A binder at this site on human epidermal growth factor receptor kinase substrate 8-like protein 2 (EPS8L2) faced a mixed chemical problem. Strands, loops and helices set hydrophobic side chains beside acids and backbone polar groups, and covering the former can strip water from the latter, leaving them in need of new partners. The binder was a nanobody, examined as a ranked series of variants. Every structure and every effect on binding was computed rather than measured.

Target sequence: MHETSQYHVQHLATFIMDKSEAITSVDDAIRKLVQLSSKEKIWTQEMLLQVNDQSLRLLDIESQEELEDFPLPTVQRSQTVLNQLRYPSVLLLVCQDSEQSKPDVHFFHCDEVEAELVHEDIESALADCRLGKKMRPQTLKGHQEKIRQRQSILPPP

Starting nanobody: EVQLVESGGGLVQPGGSLRLSCAASGFTFKNYAMSWVRQAPGKGLEWVATIGGSGGSTDYVDSVQGRFTISRDNAKKSLYLQMNSLRAEDTAVYYCAREPFKYHGSYKYFDKRGQGTLVTVSS

The two are predicted to dock like this:
């Protein structure tokens, strides 16, 4: 049984874990984030990370509009990143839903509650999910308005 | 409710210019990178340009670089695309699109768009 928790975080970057982006592991993604940080090319965005018994949700900090929803079964990995960035407390999440051929890696700076504590909360929710809690079906209403043509709308390198 | 409403499309001759506008409501506009994407008849969506939330960072697809200028007015919650030296291949429905958070690399993710505005470049 997992109660809903909510954390103020800063989104740092999201990467596709794909060979065409030279990212085939979490370590590759971490190296890429370090490169962006060293070049001062990280664009931080304030948001709320909500952990509940069905999903991890990203919310707009002011309006609390849902920006994204990661159903717990789609969360492949939660991990902290220590001593490798100028951000002292970083959480990464690896997520892949059924419409994605490759997973995403999302990086957040946890500036109010340490990333290790946020990570432990997420791991607790994942463990509760694996104990057989029935996941509420997700509707496609919010997702119908999203543009998910990831490769077809990106400029060539 | 998030709303994005495009306007300013129309029929123009090659070499001409148009300015597209997008009125945003229902969210804190300045917090989001915004993009223009377009869809030519019978084709998929093509990313055109992106502008960061503060307005200081811009990027363009190669085929429009130097001809199109993306801008925003955060006080008016408005996004713009100035299109100069228009060509027949620029004919498309143009959509204003919101990025909920930033992907790095060659990937873009948009969670909202408007109904679009038609630009036809024809003699």
């Amino acid at each position: 049984m997992h109660e809903t928790s909510q954390y103020h975080v800063q989104h740092l970057a999201t990467f596709i874990m794909d060979k065409s982006e030279a990212i085939t592991s979490v370590d590759d993604a971490i190296r890429k984030l370090v490169q962006l940080s060293s070049k001062e090319k990280i664009w931080t965005q304030e948001m709320l990370l909500q952990v509940n018994d069905q999903s991890l949700r990203l919310l707009d900090i002011e309006s609390q509009e849902e920006l994204e929803d990661f159903p717990l079964p789609t969360v492949q990995r939660s991990q902290t990143v220590l001593n490798q960035l100028r951000y002292p407390s970083v959480l990464l999440l690896v997520c892949q839903d059924s419409e994605q051929s490759k997973p995403d890696v999302h990086f957040f700076h946890c500036d109010e509650v340490e990333a290790e504590l946020v990570h432990e909360d997420i791991e607790s929710a994942l463990a509760d999910c694996r104990l057989g809690k029935k996941m509420r079906p997700q509707t496609l209403k919010g997702h119908q308005e999203k543009i998910r043509q990831r490769q077809s709308i990106l400029p060539p390198p | 409710e998030v709303q994005l409403v495009e306007s300013g499309g129309g029929l123009v001759q090659p070499g001409g210019s148009l300015r597209l506008s997008c009125a945003a409501s229902g969210f804190t506009f300045k917090n989001y990178a915004m993009s223009w994407v377009r869809q030519a008849p019978g084709k998929g969506l093509e990313w055109v340009a992106t502008i960061g939330g503060s307005g200081g960072s811009t990027d363009y697809v190669d085929s429009v670089q130097g001809r199109f200028t993306i801008s925003r007015d955060n006080a008016k919650k408005s996004l713009y695309l100035q299109m100069n030296s228009l060509r027949a291949e620029d004919t498309a429905v143009y959509y204003c699109a919101r990025e909920p958070f930033k992907y790095h690399g060659s990937y873009k993710y948009f969670d909202k768009r408007g109904q679009g505005t038609l630009v036809t470049v024809s003699s």

Numbering ran sequentially along each chain, without an antibody scheme. At the start, the binder's CDR3 loop paired its backbone with the strand carrying target Thr14, while CDR1 reached target Trp43, Asp60 and Glu62.

In the first round, G52L in CDR2 made the binder bind far worse, by prediction, than the starting design. Binder Gly52 had only grazed target Trp43, and with leucine the nanobody could not be placed reliably. A branched side chain may have been too bulky there. The starting design was kept.

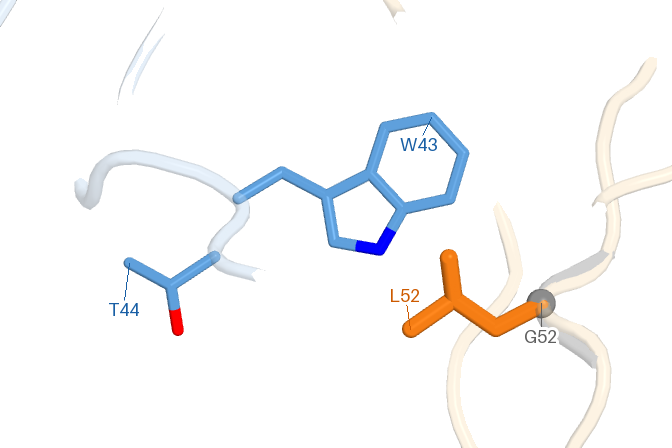
G52L near target Trp43 and Thr44, with the old binder laid onto the new pose, the old side chain gray, the new one orange and target residues blue. Each close-up shows one of several predicted models, with close polar atoms joined by dashes; the text goes by what most predictions agree on, which may be fewer bonds.

Predicted binding under G52S was improved. Serine, like glycine, only brushed target Trp43. Elsewhere, binder Asn31 gained a hydrogen bond to the backbone of target Glu46, while binder Ala33 and Lys102 lost their packing against Trp43. These contacts did not clearly explain the gain. Ser52 was carried forward in the best design so far.

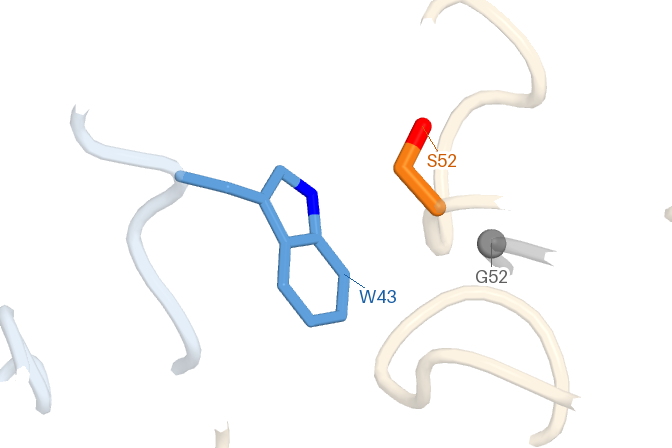
G52S beside target Trp43.

With K102V in CDR3, binding was expected to be severely compromised. Binder Lys102 had hydrogen-bonded to target Thr14, backbone to backbone, whereas the valine variant had no dependable pose. Valine can offer the same backbone groups, so the loss presumably reflected its short, branched shape or missing charge. The edit was dropped.

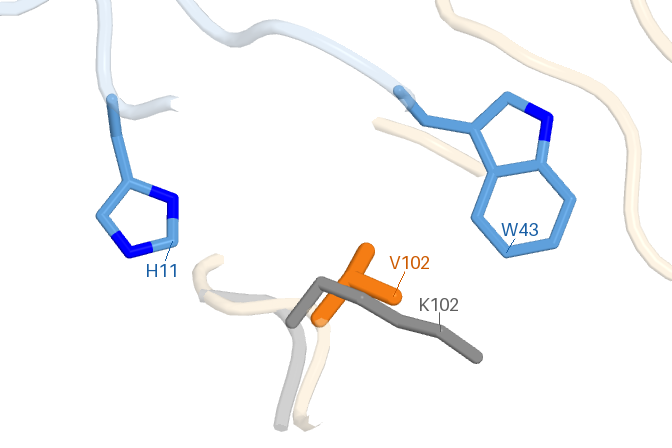
K102V with target His11 and Trp43.

K112L, at the end of CDR3, made modelled binding far worse. Binder Lys112 had made only glancing contact with target Glu65, yet replacing it left the complex uncertain. Its charge may have offset that acid and the binder's own Asp111, or supported the loop's shape. Lys112 stayed.

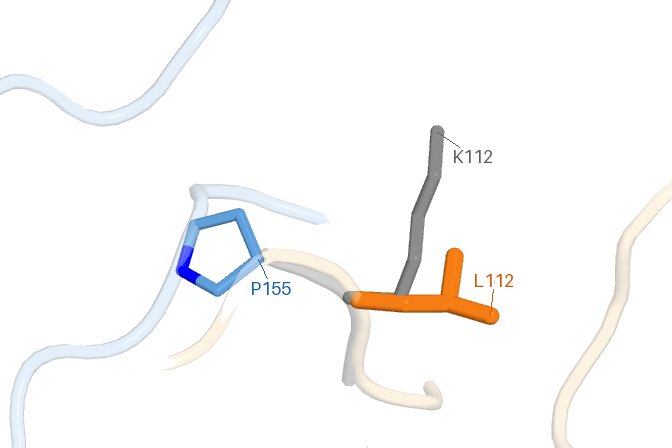
K112L with target Pro155, the old binder laid onto the new pose.

Computed binding under K108Q, also in CDR3, was greatly impaired. Binder Lys108 had just skimmed target Ser152 and Ile153, and the glutamine variant settled into no trustworthy arrangement. Such faint contacts did not account for so large a loss. The lysine was retained.

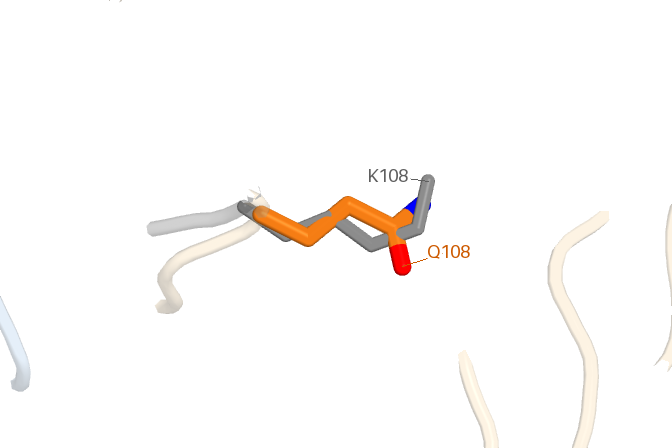
K108Q, with the old binder laid onto the new pose and no target residue near enough to draw.

With K102Q, binding was expected to fall far below that of the best design so far. No reliable pose remained in which to check the backbone bond to target Thr14. Glutamine is polar and lacks valine's branching next to the backbone, so the two results together suggested that charge or reach mattered at this position. The edit was discarded.

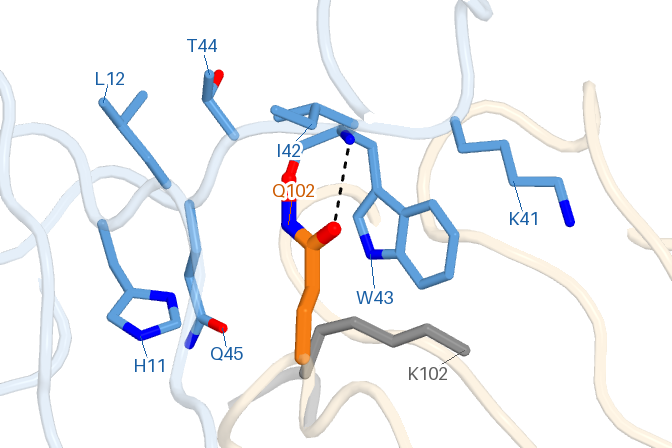
K102Q among target residues including His11, Lys41, Trp43 and Gln45.

K102R made the nanobody a better predicted binder. Arginine kept the backbone bond to target Thr14 and lay against target Trp43. Binder Ala33, Thr50 and Ser52 also closed onto that ring, although binder Asn31 lost its bond to target Glu46. Arginine preserves the positive charge and ends in a flat group suited to aromatic faces, which plausibly explained the gain. Arg102 joined Ser52 in the best design so far.

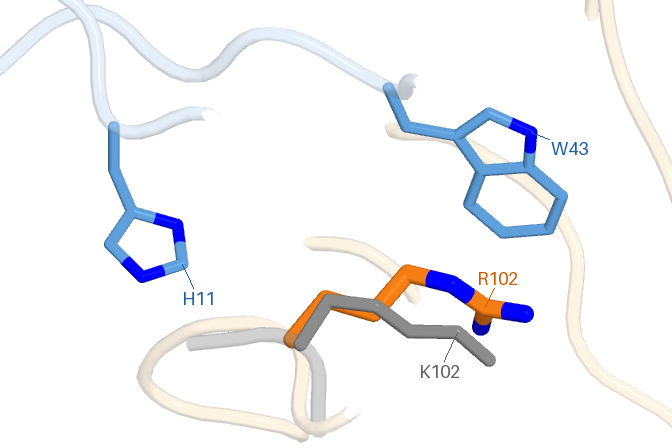
K102R with target His11 and Trp43.

Modelled binding under S52M was probably impaired. Methionine still rested on target Trp43, but binder Ala33, Thr50 and Ser57 no longer did. New contacts from binder Asn31 to target Glu46, and from the framework to target Ser152, apparently did not compensate. As with leucine, size seemed the likely trouble, here displacing neighbours from the ring. Ser52 remained.

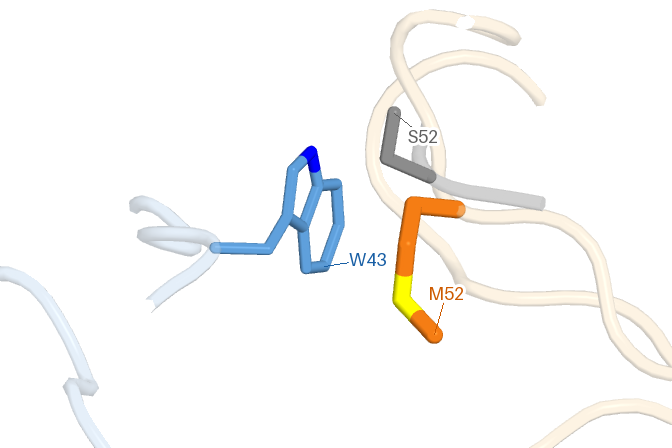
S52M beside target Trp43.

With H104W in CDR3, binding was expected to be compromised. Tryptophan preserved histidine's backbone bond to target Thr14 and its packing against target Phe15 and Leu36, and also reached target Ala13 and Lys41. Further packing appeared elsewhere, so the contacts did not explain the decline, though the larger ring may have fitted awkwardly. The edit was set aside.

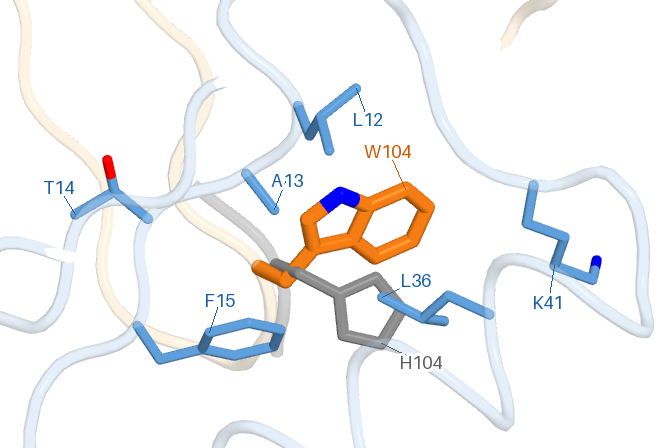
H104W among target Leu12, Ala13, Thr14, Phe15, Leu36 and Lys41.

In the next round, S57Y in CDR2 made predicted binding worse. Binder Ser57 had sat against target Trp43, which tyrosine hardly reached. Binder Thr50 also left that ring, and binder Ser106 lost its backbone hydrogen bond to target Glu21. Despite new CDR1 contacts, the large side chain seemed to disturb the fit around Trp43. Ser57 was kept.

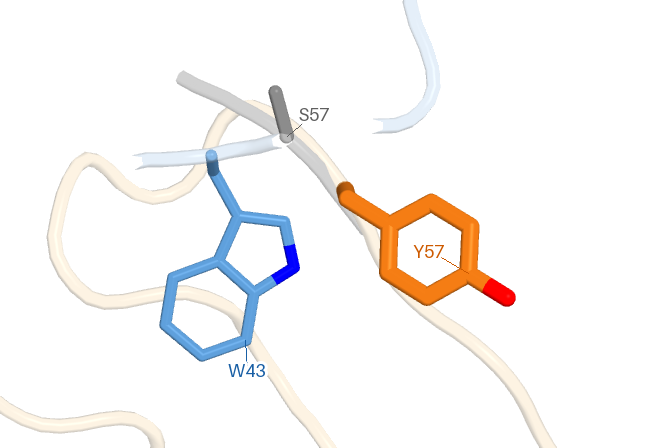
S57Y beside target Trp43.

Computed binding under H104Y was improved. Tyrosine kept the backbone bond to target Thr14, nestled against target Ala13, Phe15 and Leu36, and added hydrogen bonds to the backbone of target Lys41 and Trp43. Neither histidine nor tryptophan had made those bonds, suggesting that a ring tipped with a hydroxyl suited both the hydrophobic surface and its polar rim. Tyr104 joined Ser52 and Arg102 in the best design so far.

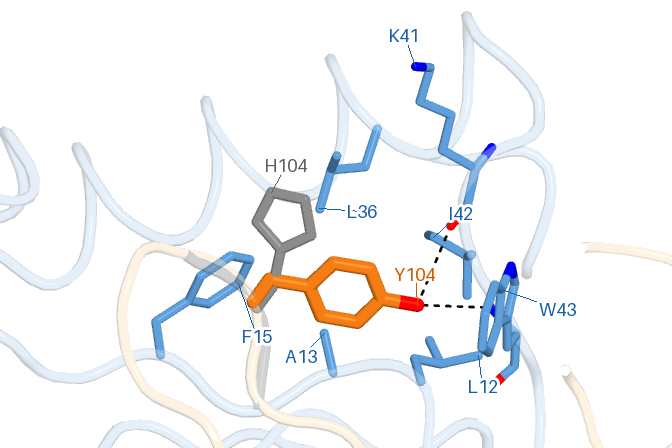
H104Y among target residues including Ala13, Phe15, Leu36, Lys41 and Trp43.

With F101Y in CDR3, binding was expected to be essentially untouched. Either ring contacted target His11, Thr14, Leu58, Glu68 and His106, and tyrosine added a hydrogen bond to Glu68. However, the pose shifted, separating binder Tyr103 from target Ile16 and breaking the backbone bond from binder Ser106 to target Glu21. Gains and losses may have cancelled, and Phe101 stayed.

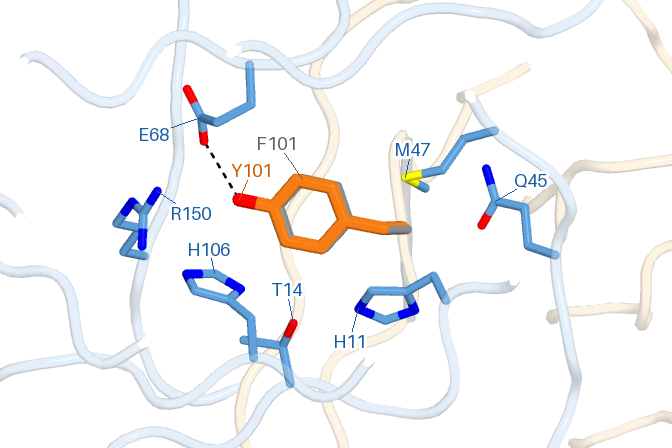
F101Y among target residues including His11, Thr14, Glu68 and His106.

R98N, at the base of CDR3, made modelled binding far worse. Binder Arg98 had formed a salt bridge with target Glu65, whereas asparagine held no consistent target contact. The pose moved, and hydrogen bonds from binder Tyr32 to target Asp60 and from binder Pro100 to target Gln45 disappeared. The short, neutral side chain may also have left repulsion between binder Asp111 and target Glu65 unopposed. Arg98 was retained.

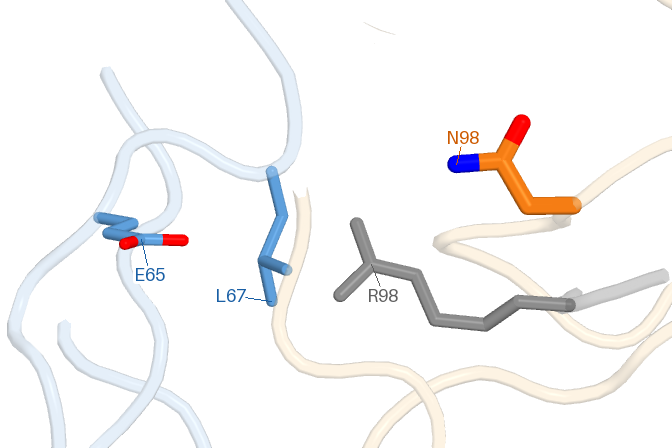
R98N with target Glu65 and Leu67.

Predicted binding under S57I was impaired. Isoleucine still leaned on target Trp43, and binder Tyr107 gained hydrogen bonds to the backbone of target Arg150 and Gln151. But binder Tyr103 left target Ile16, and binder Ser106 lost its backbone bond to target Glu21, as it had under S57Y. Extra bulk here seemed to unsettle CDR3 as well. The edit was not kept.

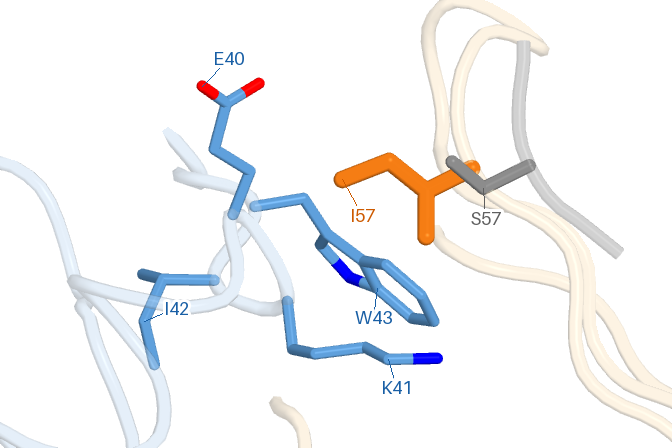
S57I with target Glu40, Lys41, Ile42 and Trp43.

The best design overall carried G52S+K102R+H104Y. Its modelled interface was confident, and it was predicted to bind far better than the start.

Final sequence: EVQLVESGGGLVQPGGSLRLSCAASGFTFKNYAMSWVRQAPGKGLEWVATISGSGGSTDYVDSVQGRFTISRDNAKKSLYLQMNSLRAEDTAVYYCAREPFRYYGSYKYFDKRGQGTLVTVSS

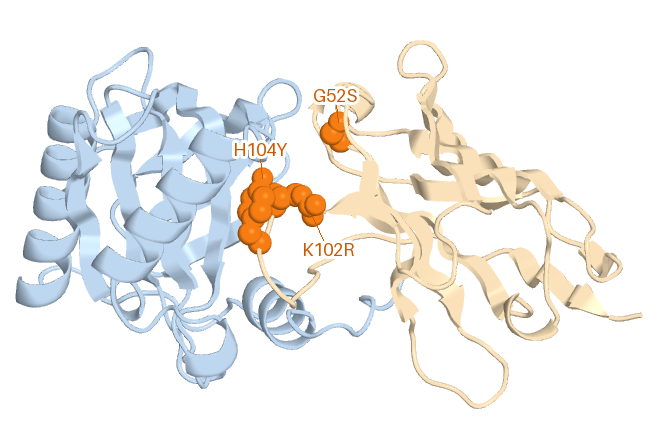
The whole final complex, with the target pale blue, the binder pale orange and the side chains changed by G52S+K102R+H104Y as orange spheres.

The predictions favored a CDR3 paired with the backbone of target Thr14, with binder Phe101, Tyr103 and Tyr104 covering the surrounding surface. Binder position 101 accepted phenylalanine or tyrosine, while 104 did best with tyrosine, which could also bond to the target's backbone. Arginine was preferred at binder position 102, against target Trp43, and at 98, opposite target Glu65. Small serines at binder positions 52 and 57 appeared to let neighbouring residues share Trp43. The predictions disfavored bulk at those CDR2 positions, tryptophan at 104, and every neutral replacement tried at binder positions 98, 102, 108 and 112, even where the charged residue scarcely met the target.